# Design review: a minibinder against a RiboL-PSP-HEPN protein

The target is a RiboL-PSP-HEPN domain-containing protein from Limnothrix.

Target sequence: MQIQSDLARYICIRIAGLIETTVRDFYTEYAESKSTQNVAKYVGHKLEKFQNPDMNKLKMLATEFSESWGQELEELEEIDRLAVTSIVKTRHSIAHGGDTSISLAIVEAYYKRVLKVLLVIQNQCDITEG

Starting binder sequence: SKKFERALKAAEEAIDALEELVNALEEDDEDLMKEIMKALDAAFDAMGKVVEVAPPKHLKTLEKLFEKLMKVANKYVAKVEAIHQ

In silico complex, binder last:
């Protein structure tokens, strides 16, 4: 039980990092596709300060680009939005020495919900694999 | 889609490499356990690249890739528990 919970907490931390990196990359790529190199560089530099991406922070960032993007994120199903916040709360709890009990199954369920949120942001940015 | 296919292949290979290390774990081997954690990190890095480039229609592929990783994680937990009894 302790090894599973320890590993699940570690994986949760890695998922939180994945959210941060992926969201920064979506918006950086968007800026690069829509603006000159100098403006895109400025946007990328601003995005380096984006951290600890609970659902409110994701909505706020999306809204800085478009009110409708922020609204679309707010209208996502509660279960999907809560999964993002739960990942960030779990990392915060671990960083403050909290004994958060989670399982690998719970983390997997969170990840599947997070993917839905990330793909909405990807679609807003019109990112296509190339 | 060439980027997606390369990212997916790299992630599958990283998870396979992780699984090979987990399969080799038979006793309390701290060096191997450190290598396993490094391989887990590499698998997460590779999965991040898949998410970055995946077309939205591939949601199920992303879920299955993570399920594959989680099966290996569960195997690791089972092996460590067996070692410590």
């Amino acid at each position: 039980m302790q090894i599973q919970s320890d590993l699940a907490r570690y994986i949760c931390i890695r998922i939180a990092g994945l959210i941060e990196t992926t969201v920064r990359d979506f918006y950086t790529e968007y800026a690069e596709s829509k603006s000159t190199q100098n403006v895109a560089k400025y946007v990328g530099h601003k995005l380096e300060k984006f951290q600890n991406p609970d659902m409110n922070k994701l909505k706020m960032l999306a809204t800085e680009f478009s009110e409708s993007w922020g609204q679309e994120l707010e209208e996502l199903e509660e279960i999907d939005r809560l999964a993002v916040t739960s990942i960030v709360k779990t990392r915060h709890s671990i960083a403050h020495g909290g004994d958060t009990s989670i399982s690998l199954a719970i983390v997997e369920a969170y990840y599947k919900r997070v993917l839905k949120v990330l793909l909405v942001i990807q679609n807003q940015c019109d990112i296509t694999e190339g | 889609s060439k980027k997606f296919e390369r990212a997916l292949k790299a992630a599958e290979e990283a998870i396979d490499a992780l699984e090979e290390l987990v399969n080799a774990l038979e006793e309390d081997d701290e060096d191997l356990m450190k290598e396993i954690m490094k391989a887990l990190d590499a698998a997460f890095d590779a999965m991040g690249k898949v998410v970055e480039v995946a077309p939205p229609k591939h949601l199920k592929t992303l879920e299955k890739l993570f399920e594959k990783l989680m099966k290996v994680a569960n195997k690791y937990v089972a092996k460590v528990e067996a070692i410590h009894q």

All structures and outcomes here are computed predictions, and none has been checked by experiment.

## 1. F66→Y

In the starting design, the first incumbent, F66 on helix 3 lies against target I15, E108 and Y111. With tyrosine, predicted binding is about the same. Y66 keeps target I15 and Y111 but leaves E108, and the pose shifts. Contacts gained and lost elsewhere may cancel out.

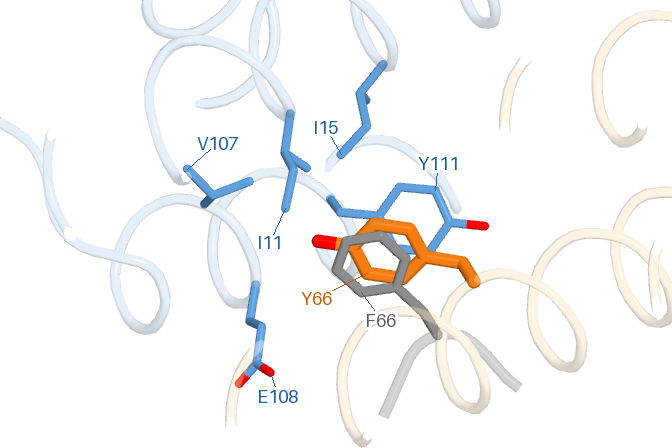
F66→Y near target I15, E108 and Y111, with the old side chain gray, the new one orange and target residues blue. The close-ups each come from a single predicted structure, whose polar contacts are dashed; only those that persist from model to model count as bonds in the text.

## 2. F44→R

Binder F44, on helix 2, rests on target I11 and R14. The arginine variant comes out far behind in the prediction. It cannot be placed reliably on the target, so its contacts are unknown. Replacing a hydrophobic ring with a positive charge beside target R14 is the likely problem.

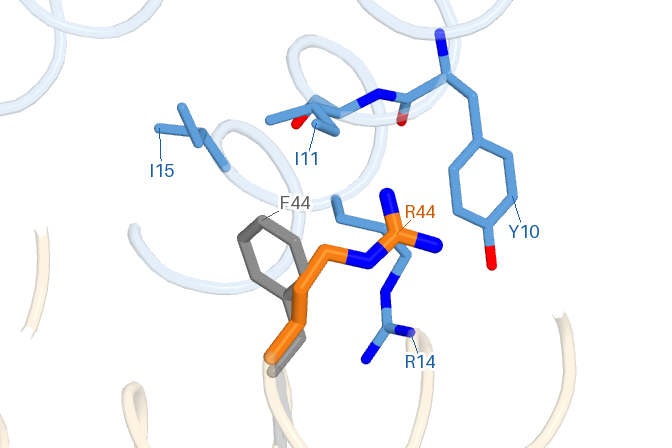
F44→R laid onto the incumbent's pose, with target Y10, I11, R14 and I15.

## 3. F44→D

Aspartate replaces the same ring against target I11 and R14. Predicted binding is much weaker. In a shifted pose, D44 touches target Y10 and forms a salt bridge with R14, but loses I11. Binder D41 and D45 also lose their own bridges to target R14. The new charge pair apparently cannot repay these losses.

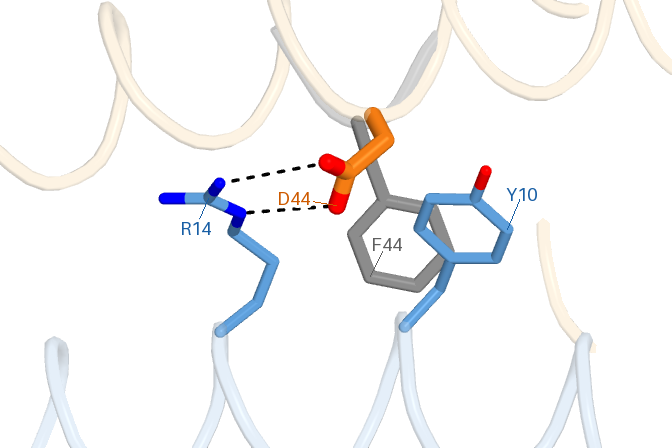
F44→D beside target Y10 and R14, with the old binder laid onto the new pose.

## 4. L40→K

L40, a turn earlier on binder helix 2, sits against target Y10. Lysine leaves the design far behind in the prediction. The binder docks differently, with K40 touching target L7. A charged side chain probably suits this nonpolar patch poorly, since burying it means shedding water.

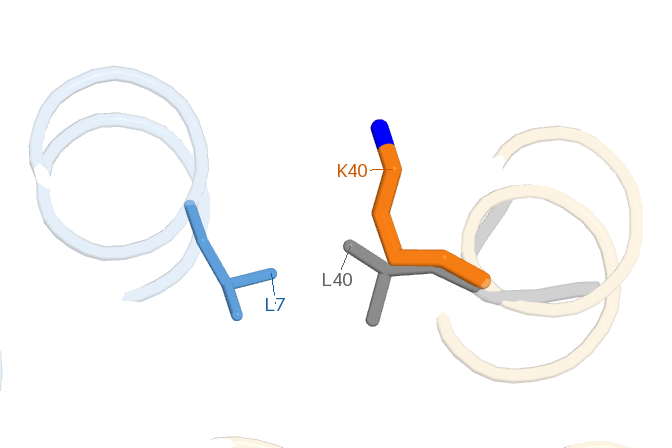
L40→K near target L7, with the old binder superposed on the new pose.

## 5. L59→V

On binder helix 3, L59 contacts target L115 and L119. Shortening it to valine makes little difference to predicted binding. V59 retains only target L119, which suggests that a smaller hydrophobic side chain is enough here.

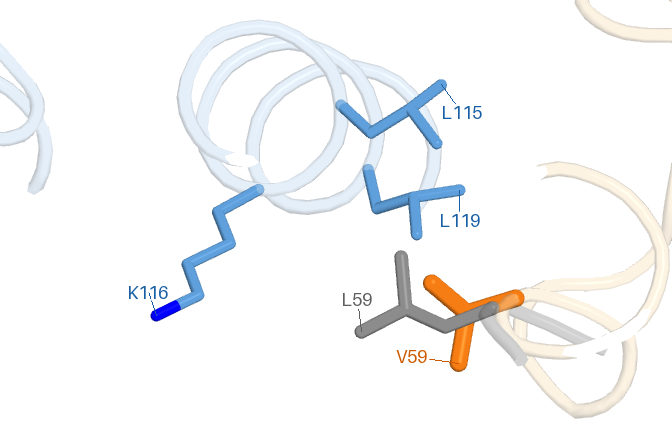
L59→V with target L115, K116 and L119.

## 6. L40→Y

Tyrosine takes the place of the binder leucine resting on target Y10. The variant comes out level with the incumbent in the prediction. Y40 keeps that contact and also reaches target L7. The ring probably preserves the nonpolar packing that lysine disturbs, though its extra size brings no evident benefit.

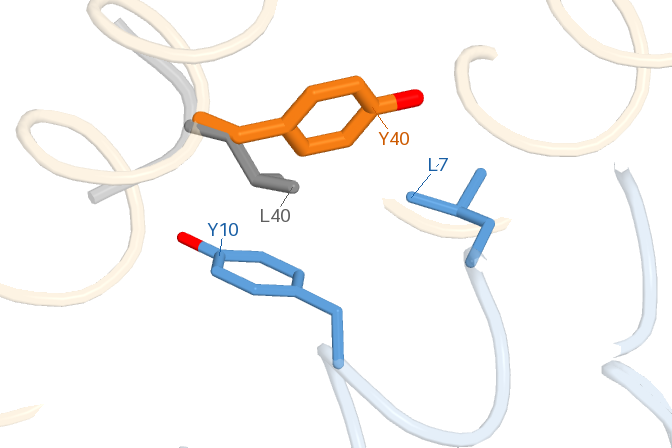
L40→Y beside target L7 and Y10.

## 7. V53→L

V53, at the end of binder helix 2, only grazes target Q122 and E129. Predicted binding is essentially unchanged with leucine. L53 makes no consistent contact with the target, so this position probably contributes little to the interface.

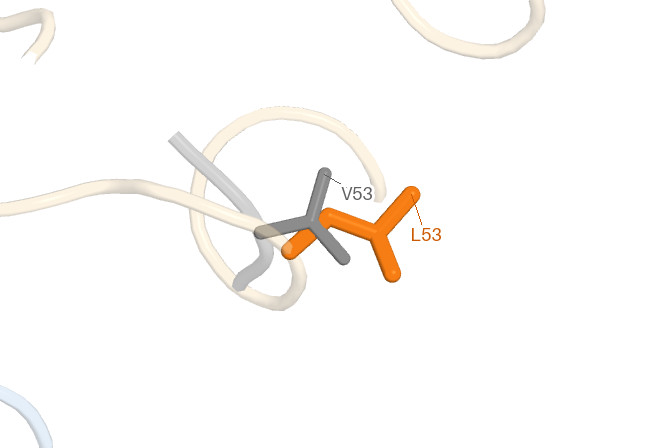
V53→L with the old binder laid onto the new pose and no target residue near enough to draw.

## 8. D41→F

Binder D41, on helix 2, hydrogen-bonds to target Y10 and forms a salt bridge with R14. Phenylalanine makes predicted binding far weaker. F41 lies against target Y10 but makes neither polar interaction. The pose shifts, taking binder F44 off target R14. Ring packing seems a poor replacement for an acid paired with that arginine.

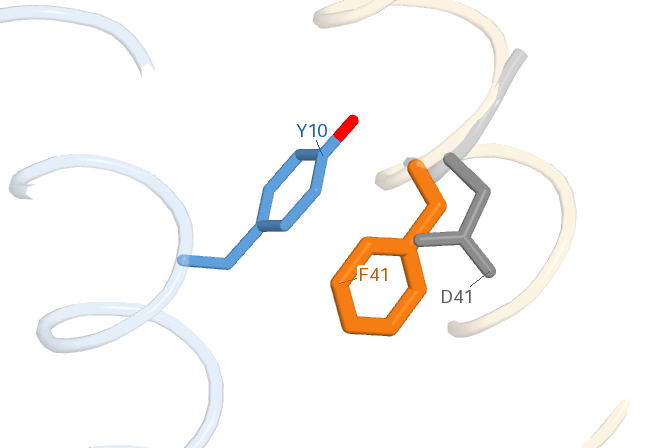
D41→F at target Y10, with the old binder superposed on the new pose.

## 9. Y76→L

Y76, on binder helix 3, makes only glancing contact with target L7. The leucine variant comes out behind in the prediction. L76 touches the same residue just as lightly, so the contacts do not explain the loss.

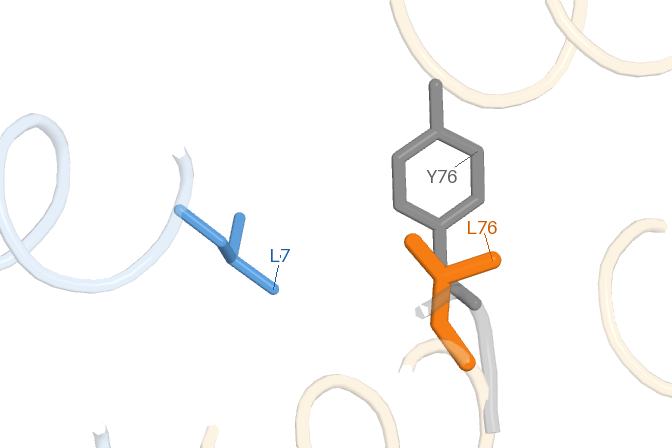
Y76→L near target L7.

## 10. F44→E

Glutamate, longer than aspartate, replaces the binder ring that covers target I11 and R14. Predicted binding is much weaker. The pose shifts, and E44 touches target Y10 without forming a bridge to R14. Since charges of both signs fare badly here, the hydrophobic contact with target I11 is probably what matters.

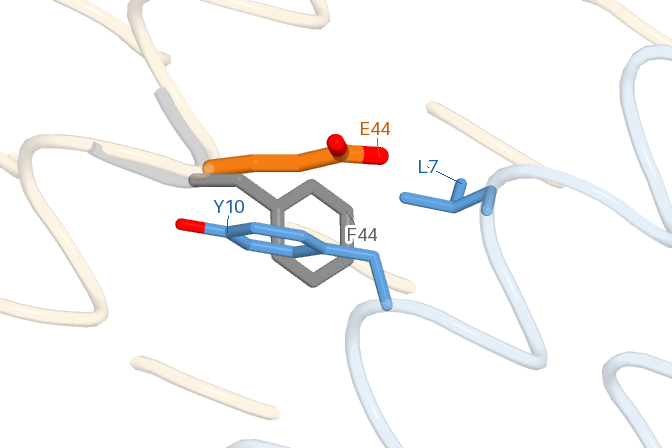
F44→E near target L7 and Y10, with the old binder laid onto the new pose.

## 11. E81→H

Near the end of binder helix 3, E81 touches target I3 and hydrogen-bonds to the backbone of M1. Histidine comes out about even in the prediction. H81 keeps target I3 without the hydrogen bond, suggesting that this bond to the chain terminus is dispensable.

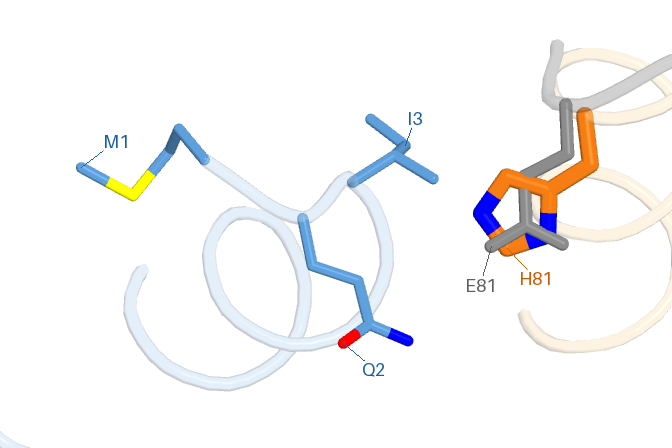
E81→H with target M1, Q2 and I3.

## 12. E52→K

Binder E52, on helix 2, lies against target D25, bringing like charges together. With lysine, predicted binding is stronger, and this variant becomes the incumbent. K52 forms a salt bridge with target D25 and runs alongside T21 and T22. Turning repulsion into attraction is the likely reason, perhaps helped by the added packing.

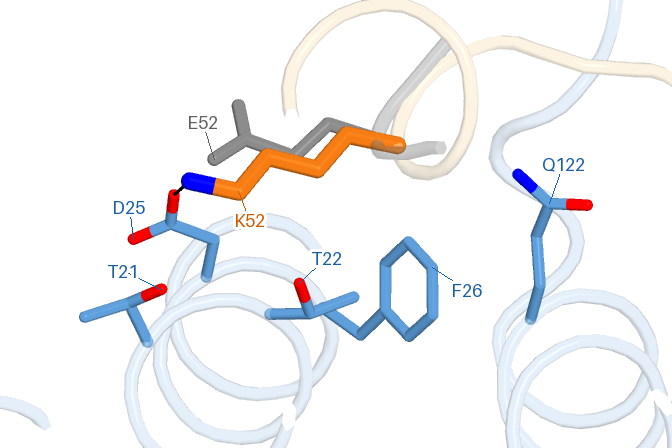
E52→K near target T21, T22 and D25.

## 13. N74→Y

In the incumbent, which now carries K52, N74 on helix 3 just brushes target L104. Tyrosine leaves predicted binding about where it is. Y74 settles against target L104 and hydrogen-bonds to the backbone of A105. These contacts may be too peripheral to add much.

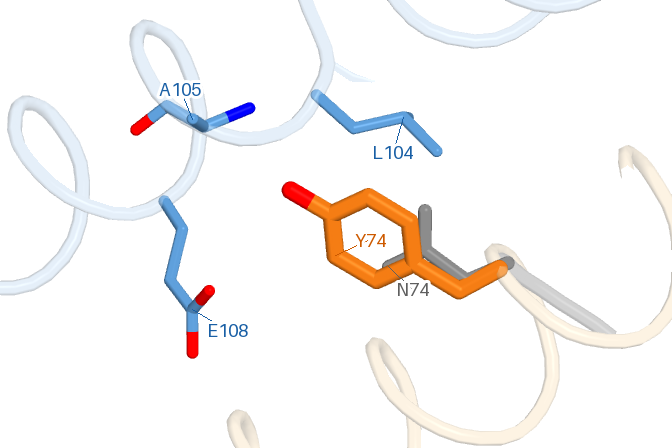
N74→Y with target L104, A105 and E108.

## 14. N74→I

Isoleucine replaces the same binder asparagine at the edge of target L104. The variant is neither ahead nor behind in the prediction. I74 still only skims that leucine, so the added hydrophobic surface probably goes largely unused.

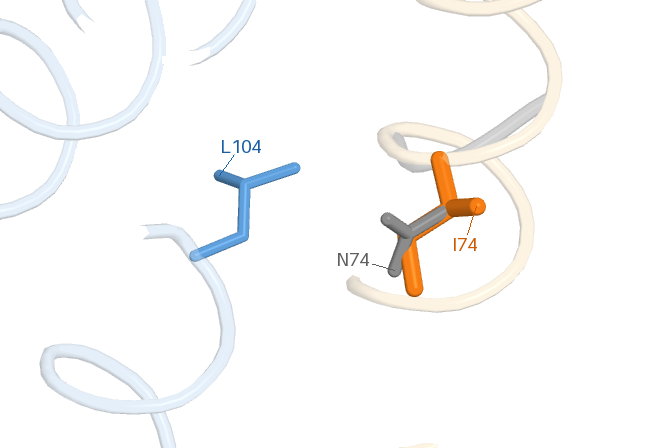
N74→I beside target L104.

## 15. D41→E

This substitution lengthens the binder acid that engages target Y10 and R14. Predicted binding holds steady. E41 keeps the salt bridge to target R14 and gives up the hydrogen bond to Y10. Taken with D41→F, this suggests that the charge pair is the more important interaction.

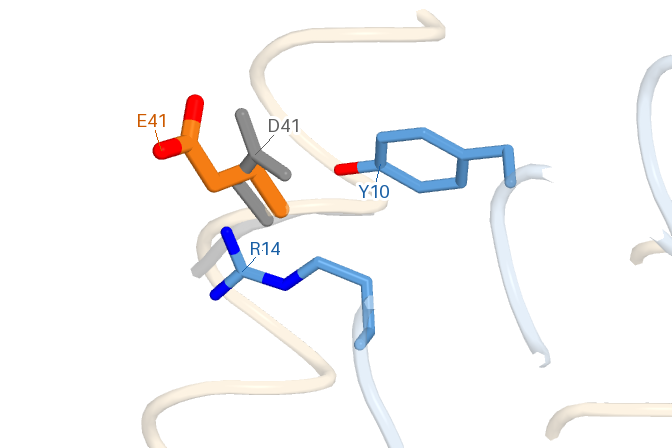
D41→E with target Y10 and R14.

## 16. P55→K

P55, in the loop between binder helices 2 and 3, lightly touches target Q122 and T128. The lysine variant comes out ahead in the prediction and takes over as the incumbent. K55 itself only grazes target L119, Q122 and T128. Nearby, binder P56 gains contact with target N123, while binder A54 loses its backbone hydrogen bond to target Q122. Removing proline's backbone constraint may let the loop settle better, but the contacts give no clear explanation.

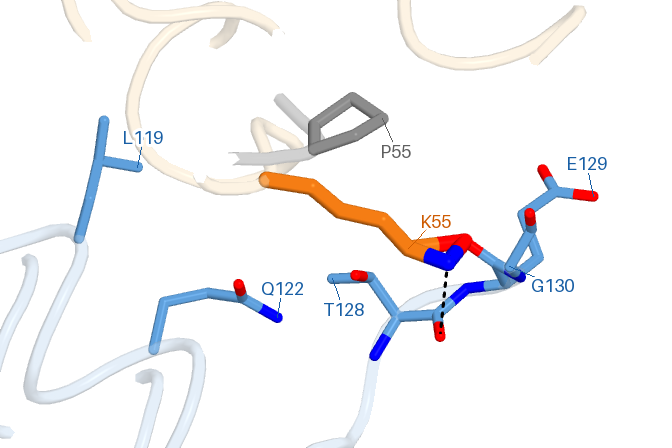
P55→K near target L119, Q122 and T128.

## 17. G48→E

G48, on binder helix 2, scarcely reaches target L18. With glutamate, predicted binding is much the same, and the incumbent stays. E48 rests on target L18, while binder M47 loses contact with target Y111. The two changes may offset each other.

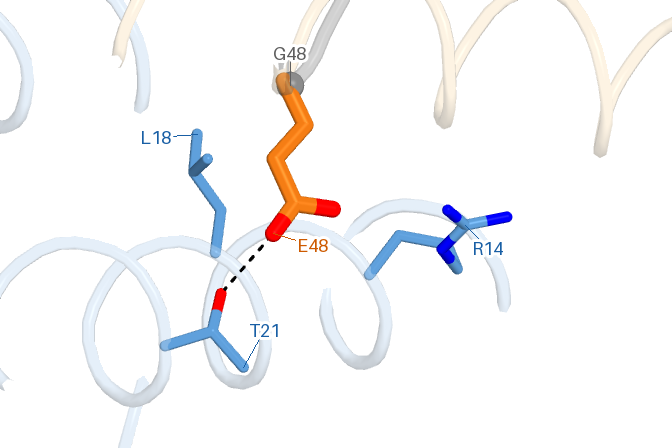
G48→E with target R14, L18 and T21.

## The best design and what the target wants

The best design carries E52→K/P55→K. Its predicted binding is far stronger than that of the start, and its interface is modelled with confidence.

Final binder sequence: SKKFERALKAAEEAIDALEELVNALEEDDEDLMKEIMKALDAAFDAMGKVVKVAKPKHLKTLEKLFEKLMKVANKYVAKVEAIHQ

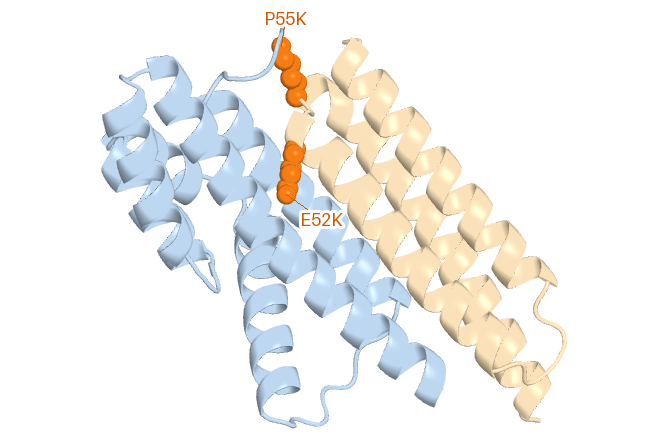
The whole final complex, with the target pale blue, the binder pale orange and the side chains that differ from the start as orange spheres.

The predictions favor hydrophobic packing flanked by acids around target Y10, I11 and R14, the most sensitive region tested. On the binder, that means phenylalanine at 44, leucine or tyrosine at 40, and aspartate or glutamate at 41. Binder D45 also pairs with target R14, though no variant tests it. Further along, lysine is favored at binder position 52, opposite target D25, and over proline at loop position 55.

Binder helix 3 supplies further nonpolar contacts in the model. Its L59 and L62 meet target L115 and L119, its F66 meets target Y111, its M70 meets target I11 and L104, and its V77 and V80 meet target I3. Valine is tolerated at 59 and tyrosine at 66, while the others are untested.

The predictions argue against a charge at binder position 44, lysine at 40, phenylalanine in place of the acid at 41, and an acid facing target D25. They also favor keeping binder Y76 over leucine, despite its faint contact. The substitutions tried at binder positions 48, 53, 74 and 81 bring no predicted gain, even where they add contacts.